Interface edits in a minibinder against a Bacillales SH3b domain-containing protein

Target, an SH3b domain-containing protein from Bacillales (possibly a single domain of it): MFKKVALSIASVAVAGTVLFAGQSVTEAKFYPVQKTGSGLDLRTTPTINGLRTESNIPDGTQLWLYCYVNGESYMGTKVWDYVDDNGYSGEVDYGYAPDYFIKTGSSKPVVGYCSF

Starting minibinder, 69 residues: QISEEFKEKLFSAGLSPHELRKKLKEKGVSKESLKELYKEASKKVKAVEDPEEMMGILKLIHVLIEALQ

Folding the sequences together gives this model.
């Protein structure tokens, strides 16, 4: 009968590790812009020439990441993220950005597929 | 101008983007009302904790941006 008790106590070390992973996923709603040099544009479509909803968001700006789609290929990936600008220029604007420019820490999507 | 009942239908998690476009068009929602819906949806999408409810609001936001272009 000690196996469940020992598992619970051993969870201290797992809790020490899990606390960071599990909670970080829910807290990681924001991801910084990266690699643009000159700023990021948000688009109404997942395409390079789509109409902009926002422009020139600096590298390092924290964006709220909602979901992803596949769109026009950019820098070797078709992944585009649907984000908002977190009120960078005042009002909150929404749009698509190439995943290449969003520092998620993963080459794979970290959010679900947009169902729109 | 638009009723609370109509808003509740738009904000439900069960509508597709096609259904949302259809409802907004059939109701003849003014550009002014579309902007108000957009602001309201932007507040609500950050407040909800249910992922499916959040996605429904996000679908509405996506449709509203399209309509406001």
């Amino acid at each position: 009968m000690f196996k469940k008790v020992a598992l619970s106590i051993a969870s201290v070390a797992v809790a020490g590790t899990v606390l960071f992973a599990g909670q970080s996923v829910t807290e990681a709603k924001f991801y910084p812009v990266q690699k643009t040099g000159s700023g990021l544009d948000l688009r109404t479509t997942p395409t390079i020439n789509g109409l902009r909803t926002e422009s020139n968001i600096p590298d390092g700006t924290q964006l709220w990441l909602y979901c992803y789609v596949n769109g026009e290929s950019y820098m070797g990936t078709k992944v585009w993220d649907y984000v908002d600008d977190n009120g960078y220029s005042g009002e909150v604007d929404y749009g698509y950005a190439p995943d290449y420019f969003i520092k998620t820490g993963s080459s794979k999507p970290v959010v679900g597929y947009c169902s729109f | 101008q638009i009723s609370e009942e109509f808003k509740e239908k738009l904000f439900s998690a069960g509508l597709s983007p096609h259904e949302l476009r259809k409802k907004l068009k059939e109701k003849g929602v003014s550009k002014e009302s579309l902007k108000e819906l957009y602001k309201e949806a932007s507040k609500k999408v950050k407040a909800v904790e249910d992922p499916e409810e959040m996605m429904g609001i996000l679908k509405l936001i996506h449709v509203l941006i399209e309509a406001l272009q």

The target site was rich in aromatics: Trp64, Tyr66, Tyr82, Tyr94 and Tyr96 on strands, and Phe116 in a loop. It also included the acidic Asp84, Glu91 and Asp93. The binder met it mainly through helices 3 and 4. Each trial edited the best design so far, called the reference. All structures, and all gains, losses and ties, were computed rather than measured.

Trial 1, I65M, changed a helix 4 isoleucine that lay against target Tyr94. After the edit, the binder was predicted to bind far more loosely. Methionine still met Tyr94, but binder Met55 lost target Cys67. A flexible chain may have fitted less well than a branched one, though the contacts hardly explained so large a drop.

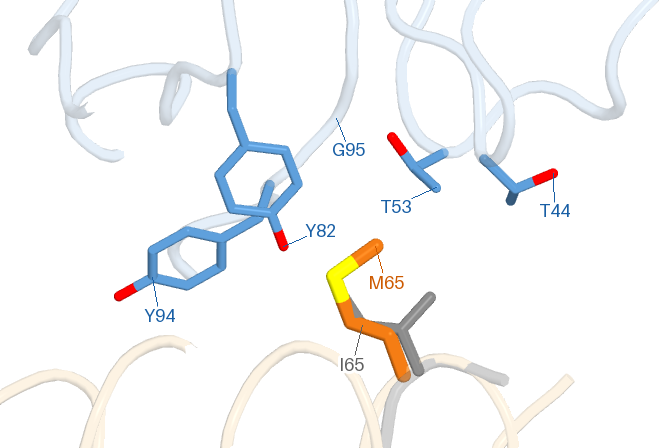
I65M near target Thr44, Thr53, Tyr82 and Tyr94, with the old side chain gray, the new one orange and target residues blue. Here and below, any dashes link polar atoms that lie close in one sampled model; a bond that most other predictions lack is treated as absent in the text.

Trial 2, K46T, replaced a helix 3 lysine that rested on target Trp64 and formed a salt bridge with Asp84. Following the edit, predicted binding was reduced. Threonine kept the Trp64 contact but lost the bridge, which probably outweighed new contacts from binder Gln69 to target Thr44 and Leu51.

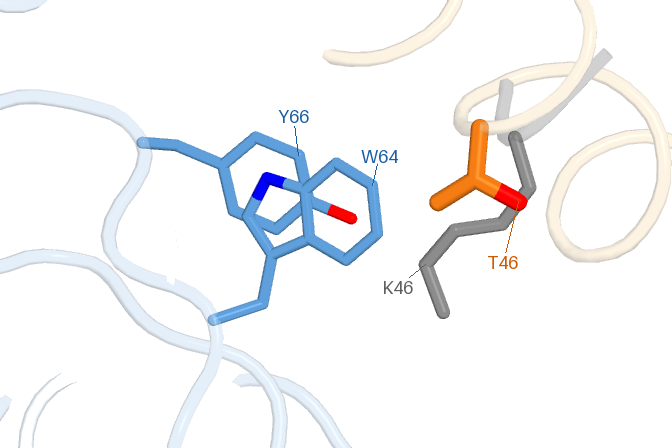
K46T beside target Trp64 and Tyr66, with the old binder laid onto the new pose.

Trial 3, I61L, altered another helix 4 contact with target Tyr94. With leucine, modelled binding came out weaker than for the reference. Tyr94 stayed in contact and binder Tyr38 and Gln69 gained interactions, but binder Met55 lost target Cys67 and binder His62 lost target Tyr82. Moving the side-chain branch may have disturbed packing along the helix.

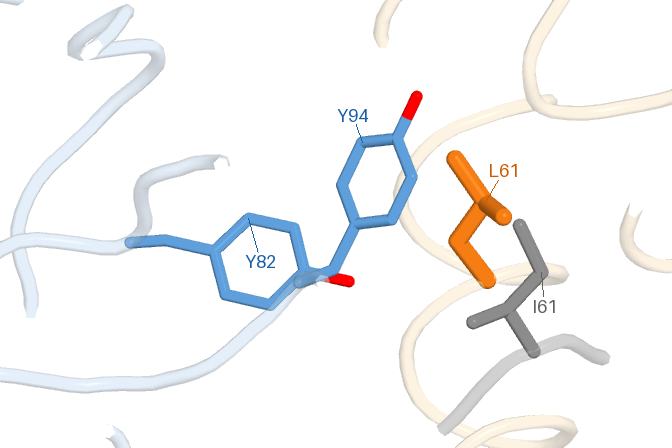
I61L beside target Tyr82 and Tyr94.

Trial 4, P17Q, replaced a helix 2 proline that sat against target Phe116. The variant's predicted binding was judged better, and it became the reference. Glutamine only grazed Phe116, so the contacts did not explain the gain.

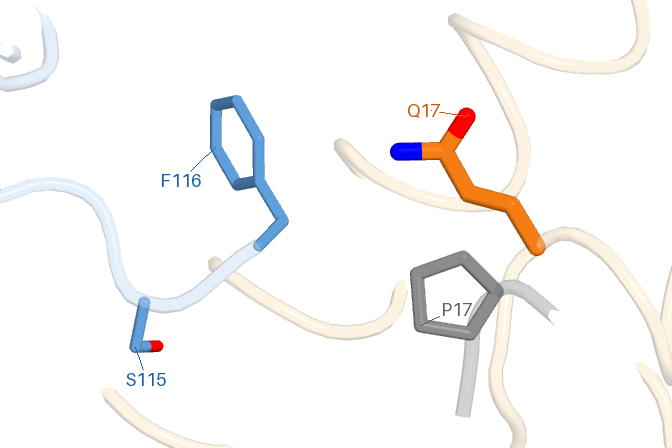
P17Q near target Ser115 and Phe116.

Trial 5, L58Y, changed the helix 4 leucine nestled among target Tyr66, Tyr82 and Phe116. The computed change in binding was a large decrease. The binder could no longer be placed reliably, perhaps because tyrosine was too bulky for that space.

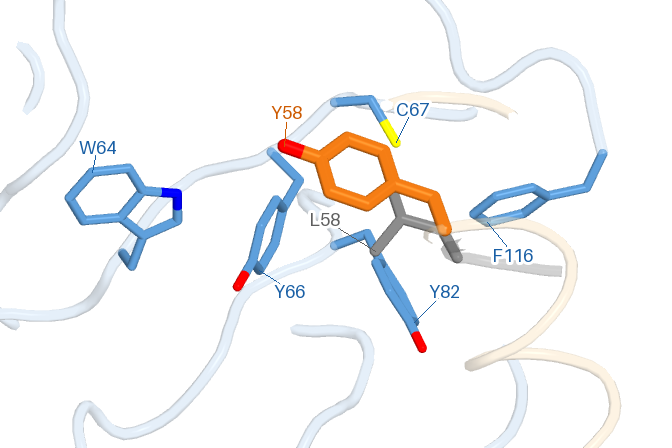
L58Y among target Trp64, Tyr66, Tyr82 and Phe116.

Trial 6, L58W, put tryptophan in place of the same leucine, facing the same target rings. After this edit, the binder was expected to bind far more loosely. Its placement was again uncertain. Together the two trials suggested that this aromatic pocket had room for an aliphatic chain but not another ring.

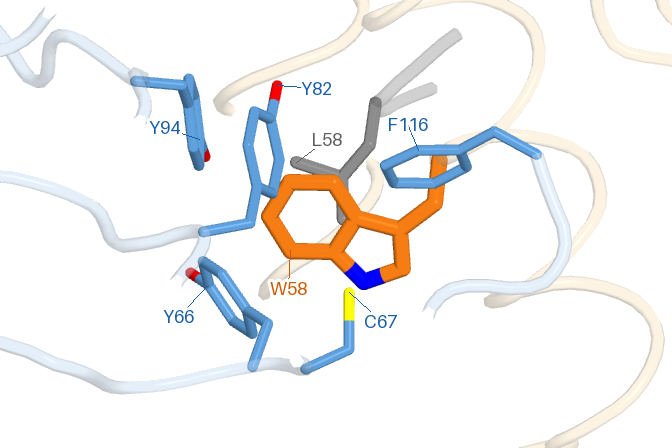
L58W among target Tyr66, Tyr82, Tyr94 and Phe116.

Trial 7 was Q17D+Y38A+S42R+I65R. On helix 3, binder Tyr38 had hydrogen-bonded to the target Val92 backbone and binder Ser42 to target Tyr94, and both lay against that tyrosine. Binder Gln17 and Ile65 made only light contacts in this reference. Following the edits, predicted binding was greatly reduced. Asp17 and Ala38 had no stable partners, Arg42 met target Val92 and Tyr94 without a hydrogen bond, and Arg65 bridged to target Asp93. The pose shifted, and binder His62 lost its hydrogen bond to target Tyr96. No single edit could be blamed.

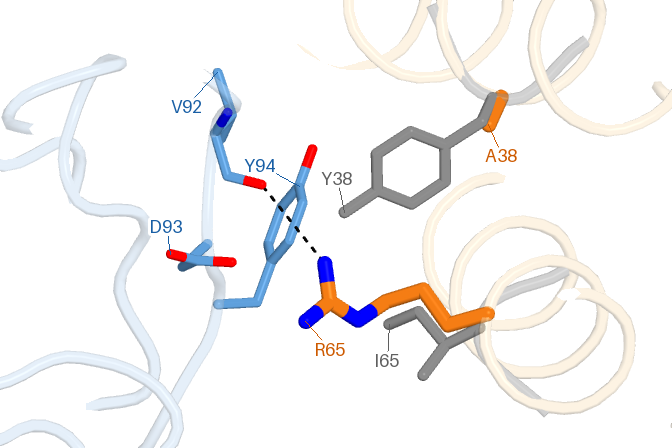
I65R and Y38A near target Val92, Asp93 and Tyr94, with the old binder laid onto the new pose.

Trial 8, H62F, replaced the helix 4 histidine that touched target Tyr82, Tyr96 and Phe116 and hydrogen-bonded to Tyr96. With phenylalanine, modelled binding came out much weaker. The new ring kept Tyr82 and Phe116 but lost Tyr96 altogether, suggesting that a polar ring nitrogen mattered here.

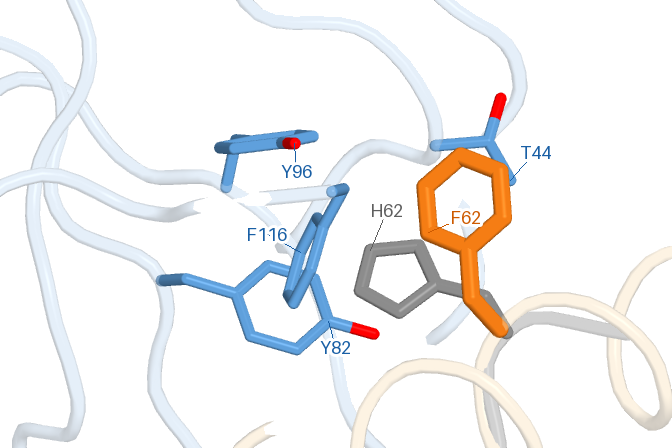
H62F among target Tyr82, Tyr96 and Phe116.

Trial 9, Y38M+K39L+L58I+H62Q, changed binder Tyr38 at target Val92 and Tyr94, binder Lys39, which skimmed target Glu91, and binder Leu58 and His62 in the aromatic cluster. The variant's predicted binding was judged far worse. Met38 lost the backbone hydrogen bond, Leu39 had no lasting contact, and Ile58 kept leucine's partners. Gln62 retained the bond to target Tyr96 but lost Tyr82. Histidine may have been useful for both its ring and its polarity, though this trial did not isolate that.

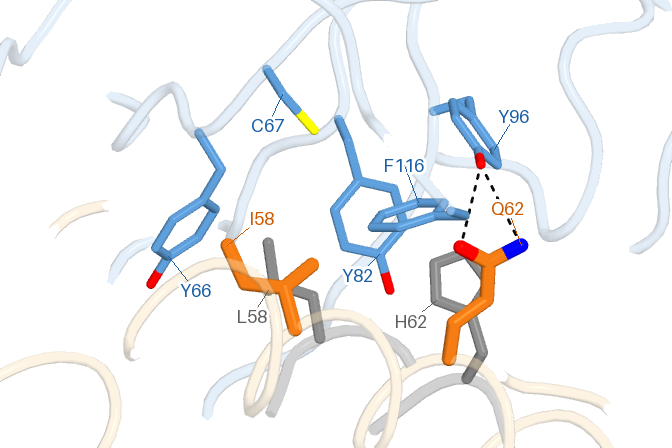
H62Q and L58I among target Tyr66, Tyr82, Tyr96 and Phe116.

Trial 10, L15P, changed a binder loop residue with no persistent target contact. The computed change in binding was essentially nil, and the edit was not kept. Proline also stayed clear of the target, which probably explained the tolerance.

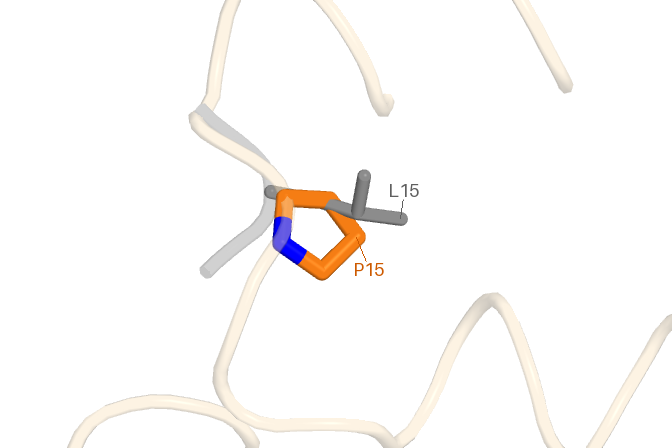
L15P, with no target residue close enough to be drawn.

Trial 11, Y38F, removed the hydroxyl from the binder tyrosine that leaned on target Tyr94 and bonded to the Val92 backbone. After the edit, the binder was predicted to bind more loosely. Phenylalanine preserved the packing but not the hydrogen bond, so a polar interaction appeared valuable at this position.

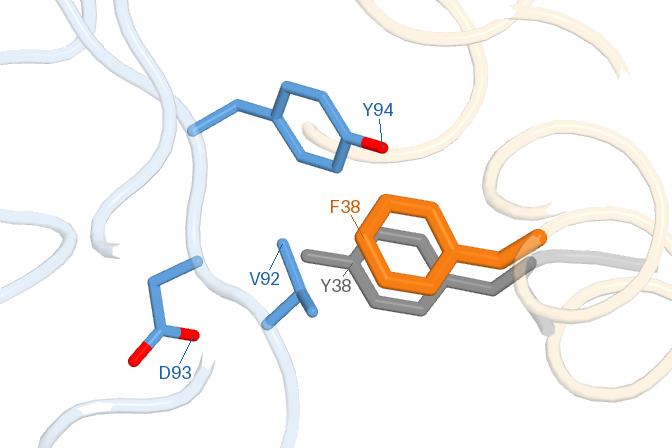
Y38F beside target Val92, Asp93 and Tyr94.

Trial 12, K46R, changed the lysine that contacted target Trp64 and Asp84. Following the edit, predicted binding was enhanced, and the variant became the reference. Arginine kept the packing and salt bridge and added a hydrogen bond to target Asn86, while binder Val45 gained target Tyr94. Its broad guanidinium group probably helped by serving neighbouring polar partners at once.

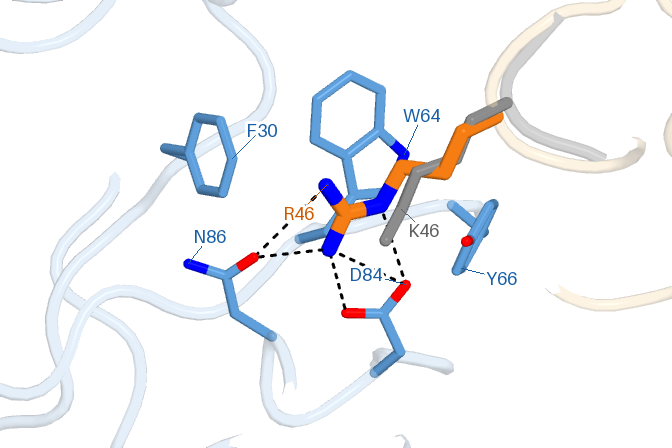
K46R near target Phe30, Trp64, Asp84 and Asn86.

Trial 13, R46N, replaced that arginine, which spanned target Trp64, Asp84 and Asn86. With asparagine, modelled binding came out far weaker. The new residue only brushed target Tyr66 and Asp84, the pose moved, and binder Met55 lost target Cys114. Like threonine, asparagine seemed to lack the necessary reach and charge.

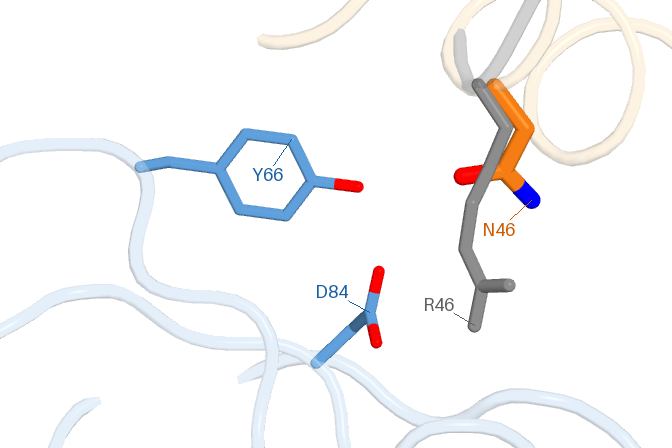
R46N near target Tyr66 and Asp84, with the old binder laid onto the new pose.

Trial 14 was V45Y+R46H+K59S+Q69F. Besides binder Arg46, it changed Val45, which touched target Tyr66 and Tyr94; Lys59, against target Phe116; and the terminal Gln69, just within reach of target Thr44 and Leu51. The variant's predicted binding was judged far worse. His46 bonded to target Tyr94 but lost Asp84 and Asn86. Tyr45 kept only target Tyr66, Ser59 scarcely reached Phe116, and Phe69 settled on target Thr44 and Thr53. Binder Met55 lost its packing. That and the missing salt bridge were plausible causes, but the edits could not be separated.

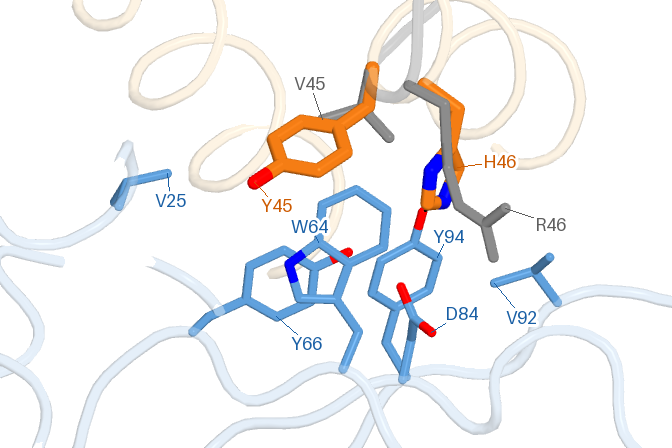
R46H and V45Y near target Trp64, Tyr66, Asp84 and Tyr94, with the old binder laid onto the new pose.

Trial 15, I65T, changed the isoleucine that lightly touched target Thr44, Thr53, Tyr82 and Tyr94. The computed change in binding was a decrease. Threonine retained only a glancing contact with Thr53, suggesting that even loose hydrophobic cover had contributed.

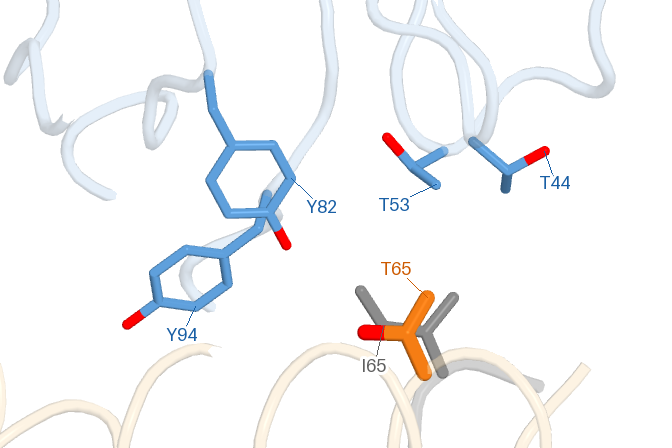
I65T near target Thr44, Thr53, Tyr82 and Tyr94.

Trial 16 was S16E+Q17D+R21I+R46K. Binder Ser16, in a loop, and Arg21, in helix 2, had no regular target partners; Gln17 grazed target Phe116, and Arg46 held target Trp64, Asp84 and Asn86. After the edits, the binder was expected to bind more loosely. The first three positions gained no contacts, Lys46 lost the Asn86 bond, and binder Val45 lost target Tyr94. This fitted a reversal of trial 12, although the other edits may have contributed.

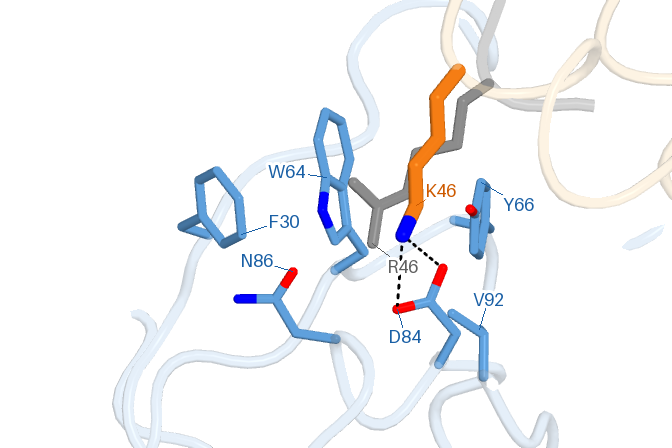
R46K near target Phe30, Trp64, Asp84 and Asn86.

Trial 17 was S42D+R46K+M55Q+I65R. Alongside binder Arg46 and Ile65, it changed Ser42, hydrogen-bonded to target Tyr94, and helix 4's Met55, which lay across target Cys67, Cys114 and Phe116. Following the edits, predicted binding was greatly reduced. Gln55 hydrogen-bonded to target Tyr113 and Ser115 but left Cys67 and Phe116. Arg65 bridged to target Asp93, Lys46 lost target Asn86, and Asp42 sat close to target Asp84. Charge repulsion and lost hydrophobic packing may have outweighed the new polar bonds.

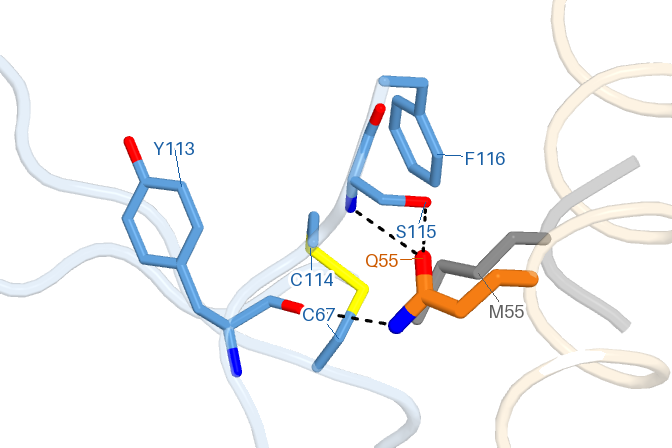
M55Q near target Cys67, Tyr113, Cys114, Ser115 and Phe116.

Trial 18 was K31R+Y38K+I65T+E66I. Binder Lys31 in helix 3 and Glu66 in helix 4 had no sustained target contact, and Ile65 had only light ones. Binder Tyr38 lay against target Glu91 and Tyr94 and bonded to the Val92 backbone. With these edits, modelled binding came out stronger, and all four were kept. Lys38 gave up the backbone bond but stayed on Tyr94 and formed a salt bridge with target Asp93, while binder Lys39 gained one with Glu91. Arg31 remained off the interface, and Thr65 and Ile66 touched it only faintly. Binder Gln17 and Gln69 drew against target Phe116 and Thr44, respectively. Charge pairing with the acidic loop plausibly offset I65T, which was unfavourable alone, but no single edit could be credited.

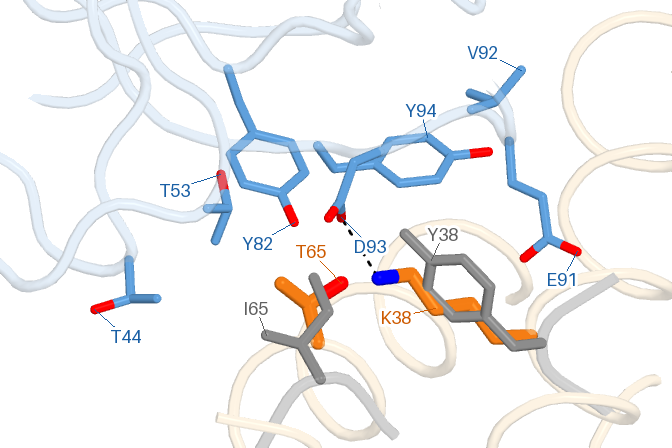
Y38K and I65T near target Tyr82, Glu91, Asp93 and Tyr94.

The best design came from trial 18 and carried P17Q+K31R+Y38K+K46R+I65T+E66I. Its predicted binding was far better than the starting design's, and its interface was modelled with confidence.

Final sequence: QISEEFKEKLFSAGLSQHELRKKLKEKGVSRESLKELKKEASKKVRAVEDPEEMMGILKLIHVLTIALQ

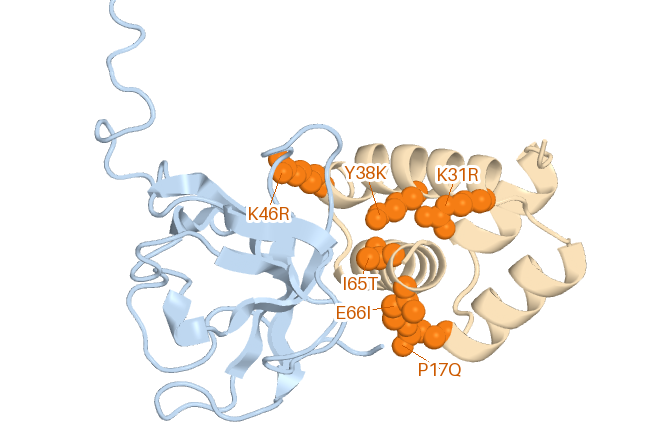
The whole final complex, with the target pale blue, the binder pale orange and side chains that differ from the start as orange spheres.

On binder helix 4, the predictions favoured a closely fitted core against the target's aromatics: leucine at 58 among Tyr66, Tyr82 and Phe116, isoleucine at 61 on Tyr94, and histidine at 62 for packing and a hydrogen bond to Tyr96. Binder Met55 covered target Cys67, Cys114 and Phe116, though it was never changed alone. On helix 2, glutamine was preferred to proline at 17, for no evident reason.

On helix 3, they favoured long, positive side chains facing the target's acids. The clearest case was arginine at 46, reaching target Trp64, Asp84 and Asn86. Lysines at 38 and 39 paired with target Asp93 and Glu91, with support only from a combined trial, while binder Ser42 and Val45 supplied compact contacts to target Tyr94 and Tyr66. The predictions argued against large rings at 58, short neutral residues at 46, phenylalanine at 38 or 62, leucine at 61, methionine or an unaccompanied threonine edit at 65, and, less certainly, an acid at 42 beside target Asp84.